Exploring a minibinder interface with a DUF1579 protein

Our target is a DUF1579 domain-containing protein from a Blastocatellia bacterium, or possibly one domain of it: MRRLSNGTWGGQHIQFQVNSGSVNIEYDCAHGSIAGPLTFDGQGRFSWRGTFTAERGGPIRLGRKVEDQAATYSGSIKGDTMTLTLRTSNSSIEPQTFTLTRNSIGRIWKCK

We start from this 79-residue minibinder: GRRLRSREYIWRDDDGVVRFSTVEVEVDPDDPSRVTARVFDRDRPLEVKDARFDPASRTVIIRLADEPDYYLRVFVARQ

The two are predicted to dock like this:
């Protein structure tokens, strides 16, 4: 088992930031997190549990419970490329697959 | 210091009334704890109570004086 190093991965509609063994993920209209451990096998495969929080745009009410969802982040790492599939516990959100590049900031078009 | 780009927001209050805010943030790369934020409802400036940068998530969290029950979350992308 190998561990994912600190750094940024990015792709279209996604930025995946690894800091101190955990991840902050930014999407166009959402954000997410992974607390770790960020391990992958000898073939580069992984499955990590985390969160997914949809964004509504505009101001966010203080003191309201954040409506995050349990999420599974699975896929593979081959060299400088990560294939990442997001699945949430809410079945009304379809699984989404992203291709990310190591040391890329990606491109995100935040919803308004 | 280096200035990060401003973003426009369209927001709705809890009653669904559409409001417009323009948000401009500036993060100093030599001192990320120093953040400035300016927020407008169309042309009218809103008073900012607090603005802080979280480098782990690359976001600025903004509190407004006249909207104490809300905050703004601004993702700071580096191009």
């Amino acid at each position: 088992m190998r561990r994912l190093s600190n750094g940024t991965w990015g792709g279209q509609h996604i930025q995946f930031q690894v800091n101190s063994g955990s991840v902050n993920i930014e999407y166009d209209c959402a954000h997410g997190s992974i607390a770790g451990p960020l391990t992958f096998d000898g073939q580069g495969r992984f499955s990590w549990r985390g969160t997914f929080t949809a964004e509504r745009g505009g101001p966010i009410r203080l003191g309201r419970k954040v409506e995050d969802q349990a999420a599974t982040y699975s896929g593979s790492i081959k060299g400088d490329t990560m294939t990442l599939t997001l699945r949430t516990s809410n079945s009304s959100i379809e699984p989404q697959t992203f291709t990310l590049t190591r040391n890329s900031i990606g491109r995100i078009w935040k919803c308004k | 210091g280096r200035r990060l780009r401003s973003r426009e927001y369209i927001w709705r209050d809890d009653d669904g009334v559409v409001r417009f805010s323009t948000v401009e943030v500036e993060v100093d790369p030599d001192d990320p704890s120093r953040v400035t934020a300016r927020v407008f409802d169309r042309d009218r400036p809103l008073e900012v109570k607090d603005a802080r940068f979280d480098p782990a998530s690359r976001t600025v969290i903004i509190r407004l004086a006249d909207e104490p029950d809300y905050y703004l979350r601004v993702f700071v992308a580096r191009q």

The site on the target spans a strand surface that includes Gln15, Gln17, Glu26 and His31, a loop running from Glu55 to Leu62, and a stretch near the C-terminus that includes Lys110 and Lys112. The binder faces it with its first, fifth and sixth strands and nearby loops. Nothing here is measured in a lab: the structures are computed, and each effect is judged from how a prediction model rates the interface.

We begin with Q79N, which is predicted to make no real difference. The binder's terminal Gln79 has no steady contact, and the shorter asparagine only grazes the target's Ile105. The starting sequence remains our working design.

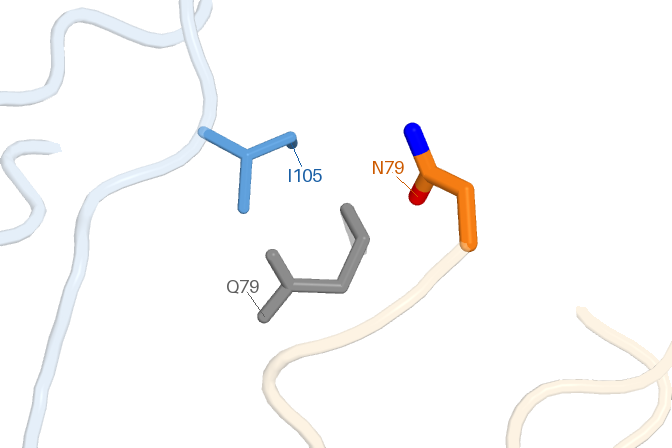
Q79N beside target Ile105, with the old binder overlaid on the new pose; in the close-ups, old side chains are gray, new ones orange and target residues blue. Throughout, dashed lines are the polar contacts of just the one model drawn; the text goes by what most predictions agree on, which may be fewer bonds.

Next comes R5G, a predicted gain. Neither arginine nor glycine at this first-strand position holds a steady contact with the target. Farther along the strand, however, binder Arg7 gains a salt bridge to target Glu55, and binder Glu8 packs and pairs with target Lys112. The effect seems indirect, perhaps because removing a bulky, charged side chain lets the strand settle differently. We carry R5G forward.

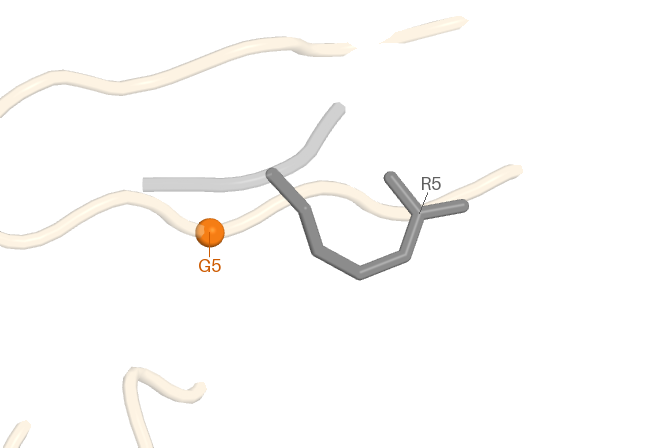
R5G, with no target residue close enough to be drawn.

E8Q/Y9H is predicted to destabilize the complex. Neutral Gln8 gives up the salt bridge to target Lys112 and hardly reaches it. His9 makes a hydrogen bond to the backbone of target Gly58, where tyrosine had packed, and binder Arg7 loses its links to Glu55 and Cys111. Lost charge pairing is a plausible cause, though we cannot separate the two substitutions.

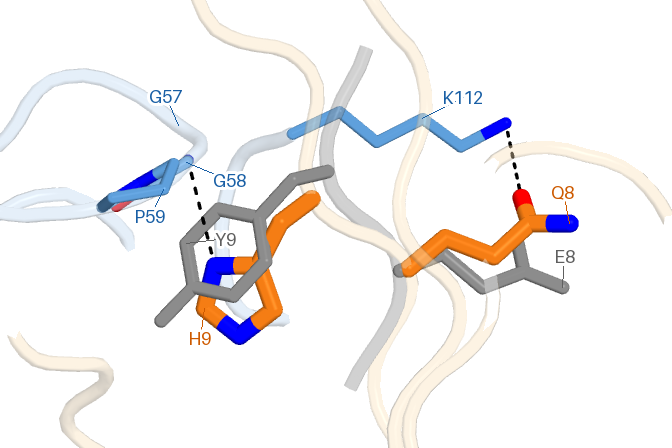
E8Q/Y9H with target Gly57, Gly58, Pro59 and Lys112.

With F75P, we see a large predicted loss. Phe75, in the binder's sixth strand, lies against the target's Gln15, Glu26 and Ile108. Proline keeps only Glu26, and the backbone hydrogen bond from binder Ala77 to Gln15 disappears. Proline covers less surface and lacks a backbone NH, so it probably suits this strand poorly in its present surroundings.

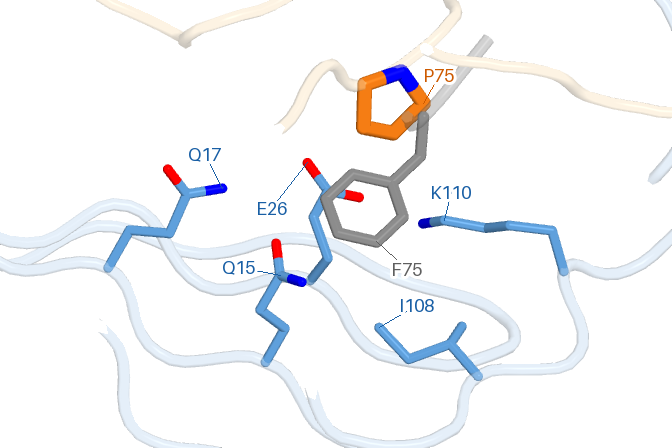
F75P with target Gln15, Glu26, Ile108 and Lys110.

The variant R7K/A56N gives a predicted loss. Binder Lys7 keeps arginine's hydrogen bond to the backbone of target Cys111, but neither the salt bridge to Glu55 nor the packing on Lys110. In a binder loop, Asn56 packs on target Asn19, and its backbone bonds to Asn24, where alanine's bonded to Gln17 and Asn19. Arginine's longer reach may matter, but either substitution could be responsible.

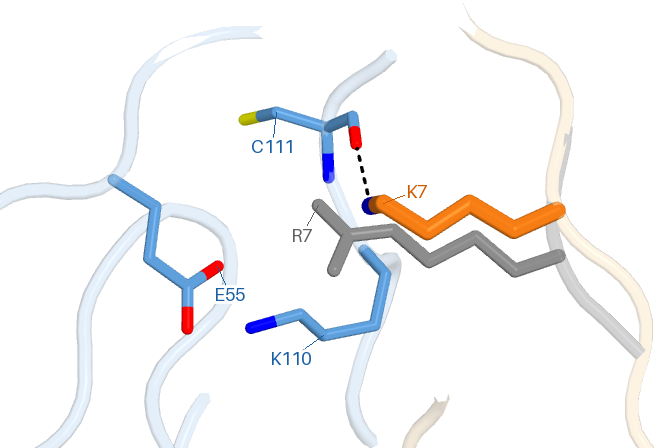
R7K with target Glu55, Lys110 and Cys111.

R73E/A77G is predicted to destabilize the complex greatly. In the working design, sixth-strand Arg73 forms salt bridges with target Glu26 and Glu55 and packs on His31, despite the like charge of Lys110 nearby. Ala77 bonds to Gln15 through its backbone. The variant has no reliable pose to inspect. A glutamate would presumably be repelled by those acids, and glycine may add unhelpful flexibility.

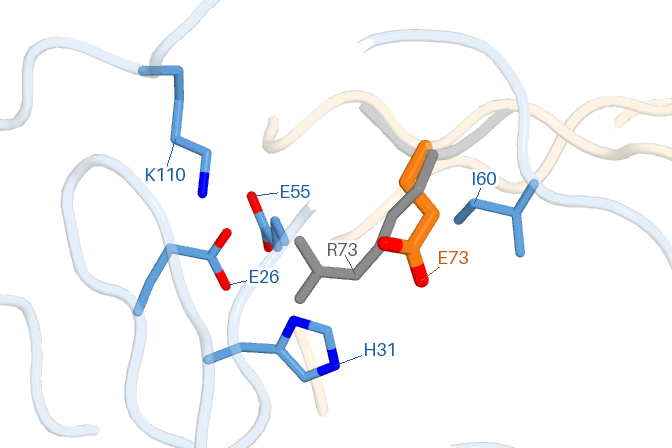
R73E overlaid on the working design's pose, with target Glu26, His31, Glu55 and Lys110.

I10D also brings a large predicted loss. The binder's Ile10 packs against target Lys112, and with aspartate there the model cannot place the binder confidently. You might expect an acid to suit a lysine. But isoleucine favors strands and can lie along lysine's hydrocarbon stem, while aspartate does both poorly, which may outweigh the charge.

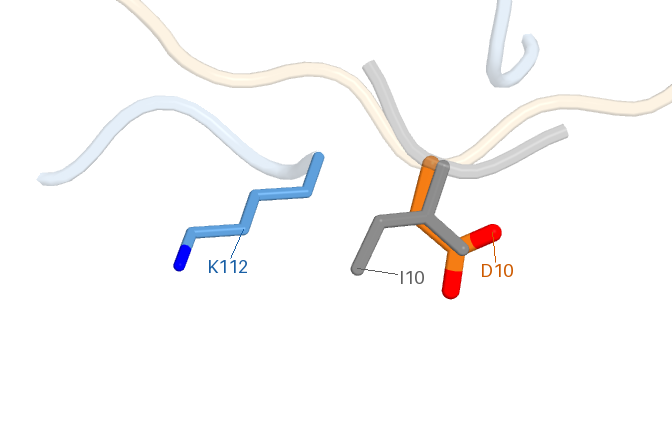
I10D overlaid on the working design's pose, beside target Lys112.

Now take D69E, which is predicted to destabilize the complex sharply. Both acids in this binder loop make the same backbone-to-backbone hydrogen bond with target Leu62. Binder Ala77 loses its bond to Gln15, but the contacts do not really explain a loss this large.

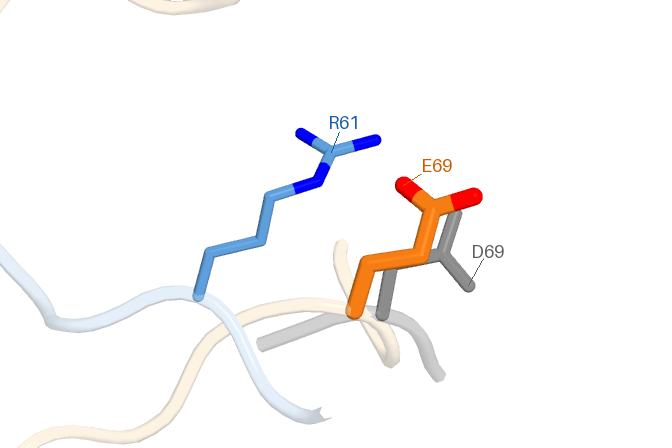
D69E beside target Arg61.

For Y9T/R73T, the predicted loss is again large, and no trustworthy pose emerges. The substitutions remove the binder's ring against target Gly58 and its positive charge between Glu26 and Glu55. Both variants that replace Arg73 fare badly, which suggests it matters, although each carries a second substitution.

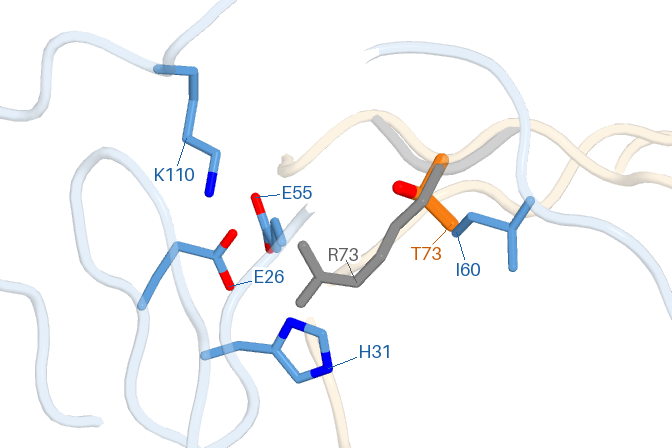
R73T overlaid on the working design's pose, with target Glu26, His31, Glu55 and Lys110.

Y70F/Q79M is predicted to be strongly destabilizing. In the working design, the binder's loop residue Tyr70 packs along target Pro59, Ile60 and Arg61 and hydrogen-bonds to Arg61, while Gln79 now bonds to target Thr8. Both substitutions remove polar groups, so lost hydrogen bonds are a reasonable guess. With the variant's pose uncertain, we cannot check that or divide the blame.

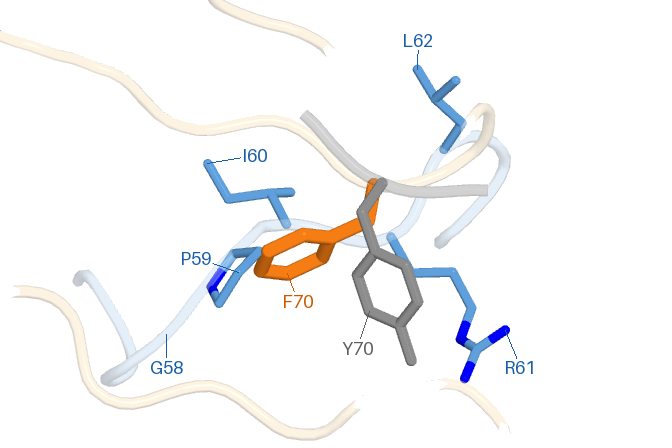
Y70F overlaid on the working design's pose, with target Pro59, Ile60 and Arg61.

Y9F/L72F is predicted to stabilize the complex. Binder Phe9 packs on target Gly58 as tyrosine did, and sixth-strand Phe72 packs on Pro59 as leucine did. Binder Arg63 actually loses its packing on Leu62, and Tyr70 on Ile60, so new partners do not explain the gain. Flat, nonpolar rings may simply fit this glycine and proline surface better. We cannot credit either alone, and both join R5G in the working design.

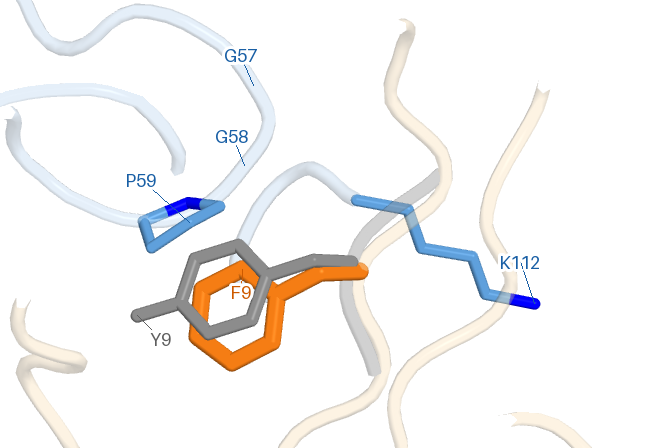
Y9F with target Gly57, Gly58, Pro59 and Lys112.

F75P/R78P leaves the predicted stability about where it was. Binder Pro75 packs on target Glu26 and Lys110, giving up Gln15 and Ile108. In the following loop, where Arg78 only brushed Ile105, Pro78 packs on Thr8, Gln15, Gln17 and Ile105. That added surface may offset the missing ring, though the working design has also changed since we tried F75P alone. We keep neither proline.

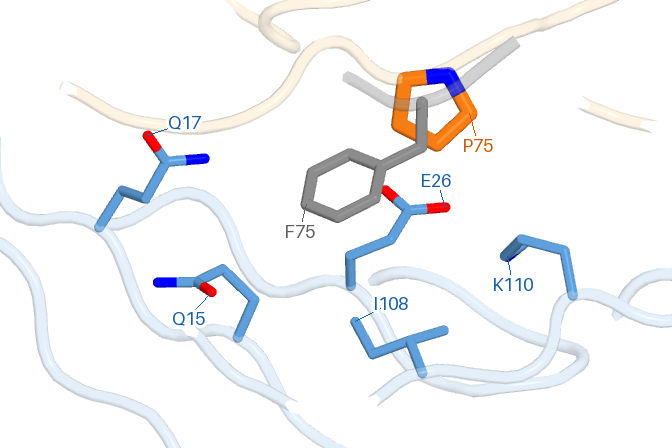
F75P with target Gln15, Gln17, Glu26, Ile108 and Lys110.

Combining I10D/F75P produces a large predicted loss. Binder Asp10 still packs on target Lys112, but without a salt bridge, and Pro75 retains only Glu26. Binder Arg58 also loses its hydrogen bond to Thr8. Each substitution was costly alone, and here there is no Pro78 to supply extra packing.

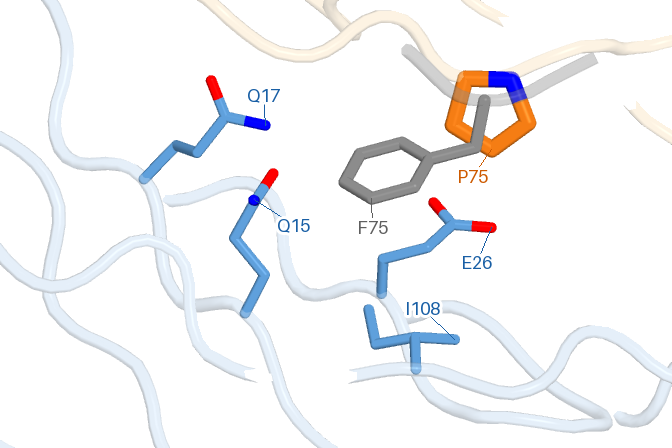
F75P with target Gln15, Gln17, Glu26 and Ile108.

R63I is neutral in the prediction. By now Arg63, in the binder's fifth strand, has no steady target contact, and isoleucine makes only a glancing one with target Leu62. The position appears peripheral, and the working design stands.

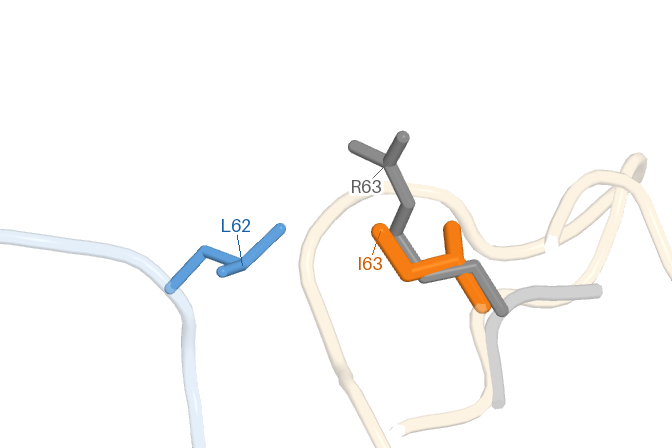
R63I beside target Leu62.

With Y71W, the predicted stability hardly moves. Tryptophan preserves this binder loop's backbone hydrogen bond with target Ile60 and its packing on Leu62. Packing on Ile60 goes, while the backbones of binder Arg12 and Ser57 gain bonds to Arg61 and Gln17. Either ring seems acceptable, and we keep tyrosine.

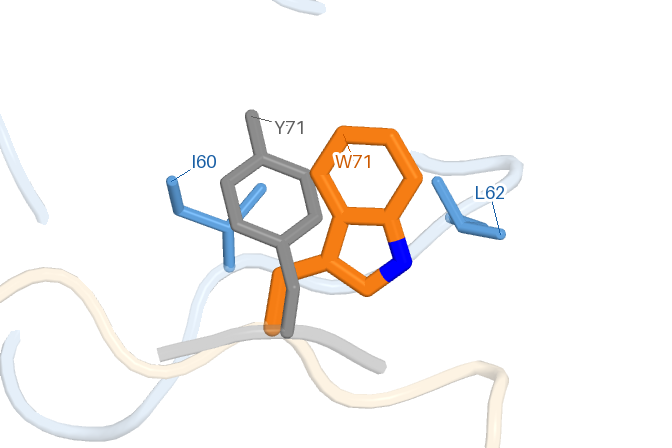
Y71W with target Ile60 and Leu62.

R58N/E67F comes out as a predicted loss. The binder's fifth-strand Arg58 hydrogen-bonds to target Thr8 and packs on Thr8 and Gln17, whereas the shorter asparagine merely skims Gln15 and Gln17. Loop position 67 has no steady contact before or after. Lost reach at 58 is the more visible explanation, but an indirect effect of Phe67 remains possible.

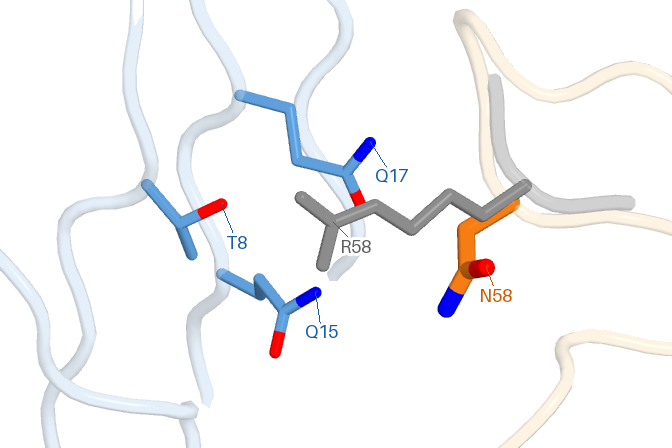
R58N with target Thr8, Gln15 and Gln17.

The best design overall is R5G/Y9F/L72F, a large predicted gain over the start, with a confidently modelled interface: GRRLGSREFIWRDDDGVVRFSTVEVEVDPDDPSRVTARVFDRDRPLEVKDARFDPASRTVIIRLADEPDYYFRVFVARQ

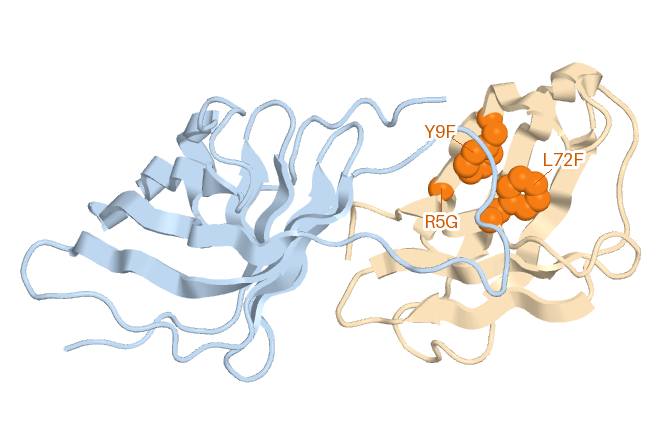
The whole final complex, with the target pale blue, the binder pale orange and side chains that differ from the start as orange spheres.

So what does this target want? The predictions favor nonpolar and aromatic cover for its Gly58 to Leu62 loop, supplied by binder Phe9, Trp11, Tyr70, Phe72 and either tyrosine or tryptophan at 71, with backbone hydrogen bonds from 69 and 71. They favor matched charges around that patch: binder Arg73 against target Glu26 and Glu55, Arg7 against Glu55, and Glu8 against Lys112. Binder Phe75 and the long Arg58 cover the target's strands. Much of this rests on modelled contacts and paired substitutions, so individual contributions remain uncertain.

Single substitutions support glycine at binder position 5, isoleucine over aspartate at 10, and aspartate over glutamate at 69. The predictions argue against proline at 75 without compensating packing and, more tentatively, against disturbing those charge pairs or removing Tyr70's hydroxyl. Even a conservative substitution, or one away from the contact surface, can shift the predicted stability.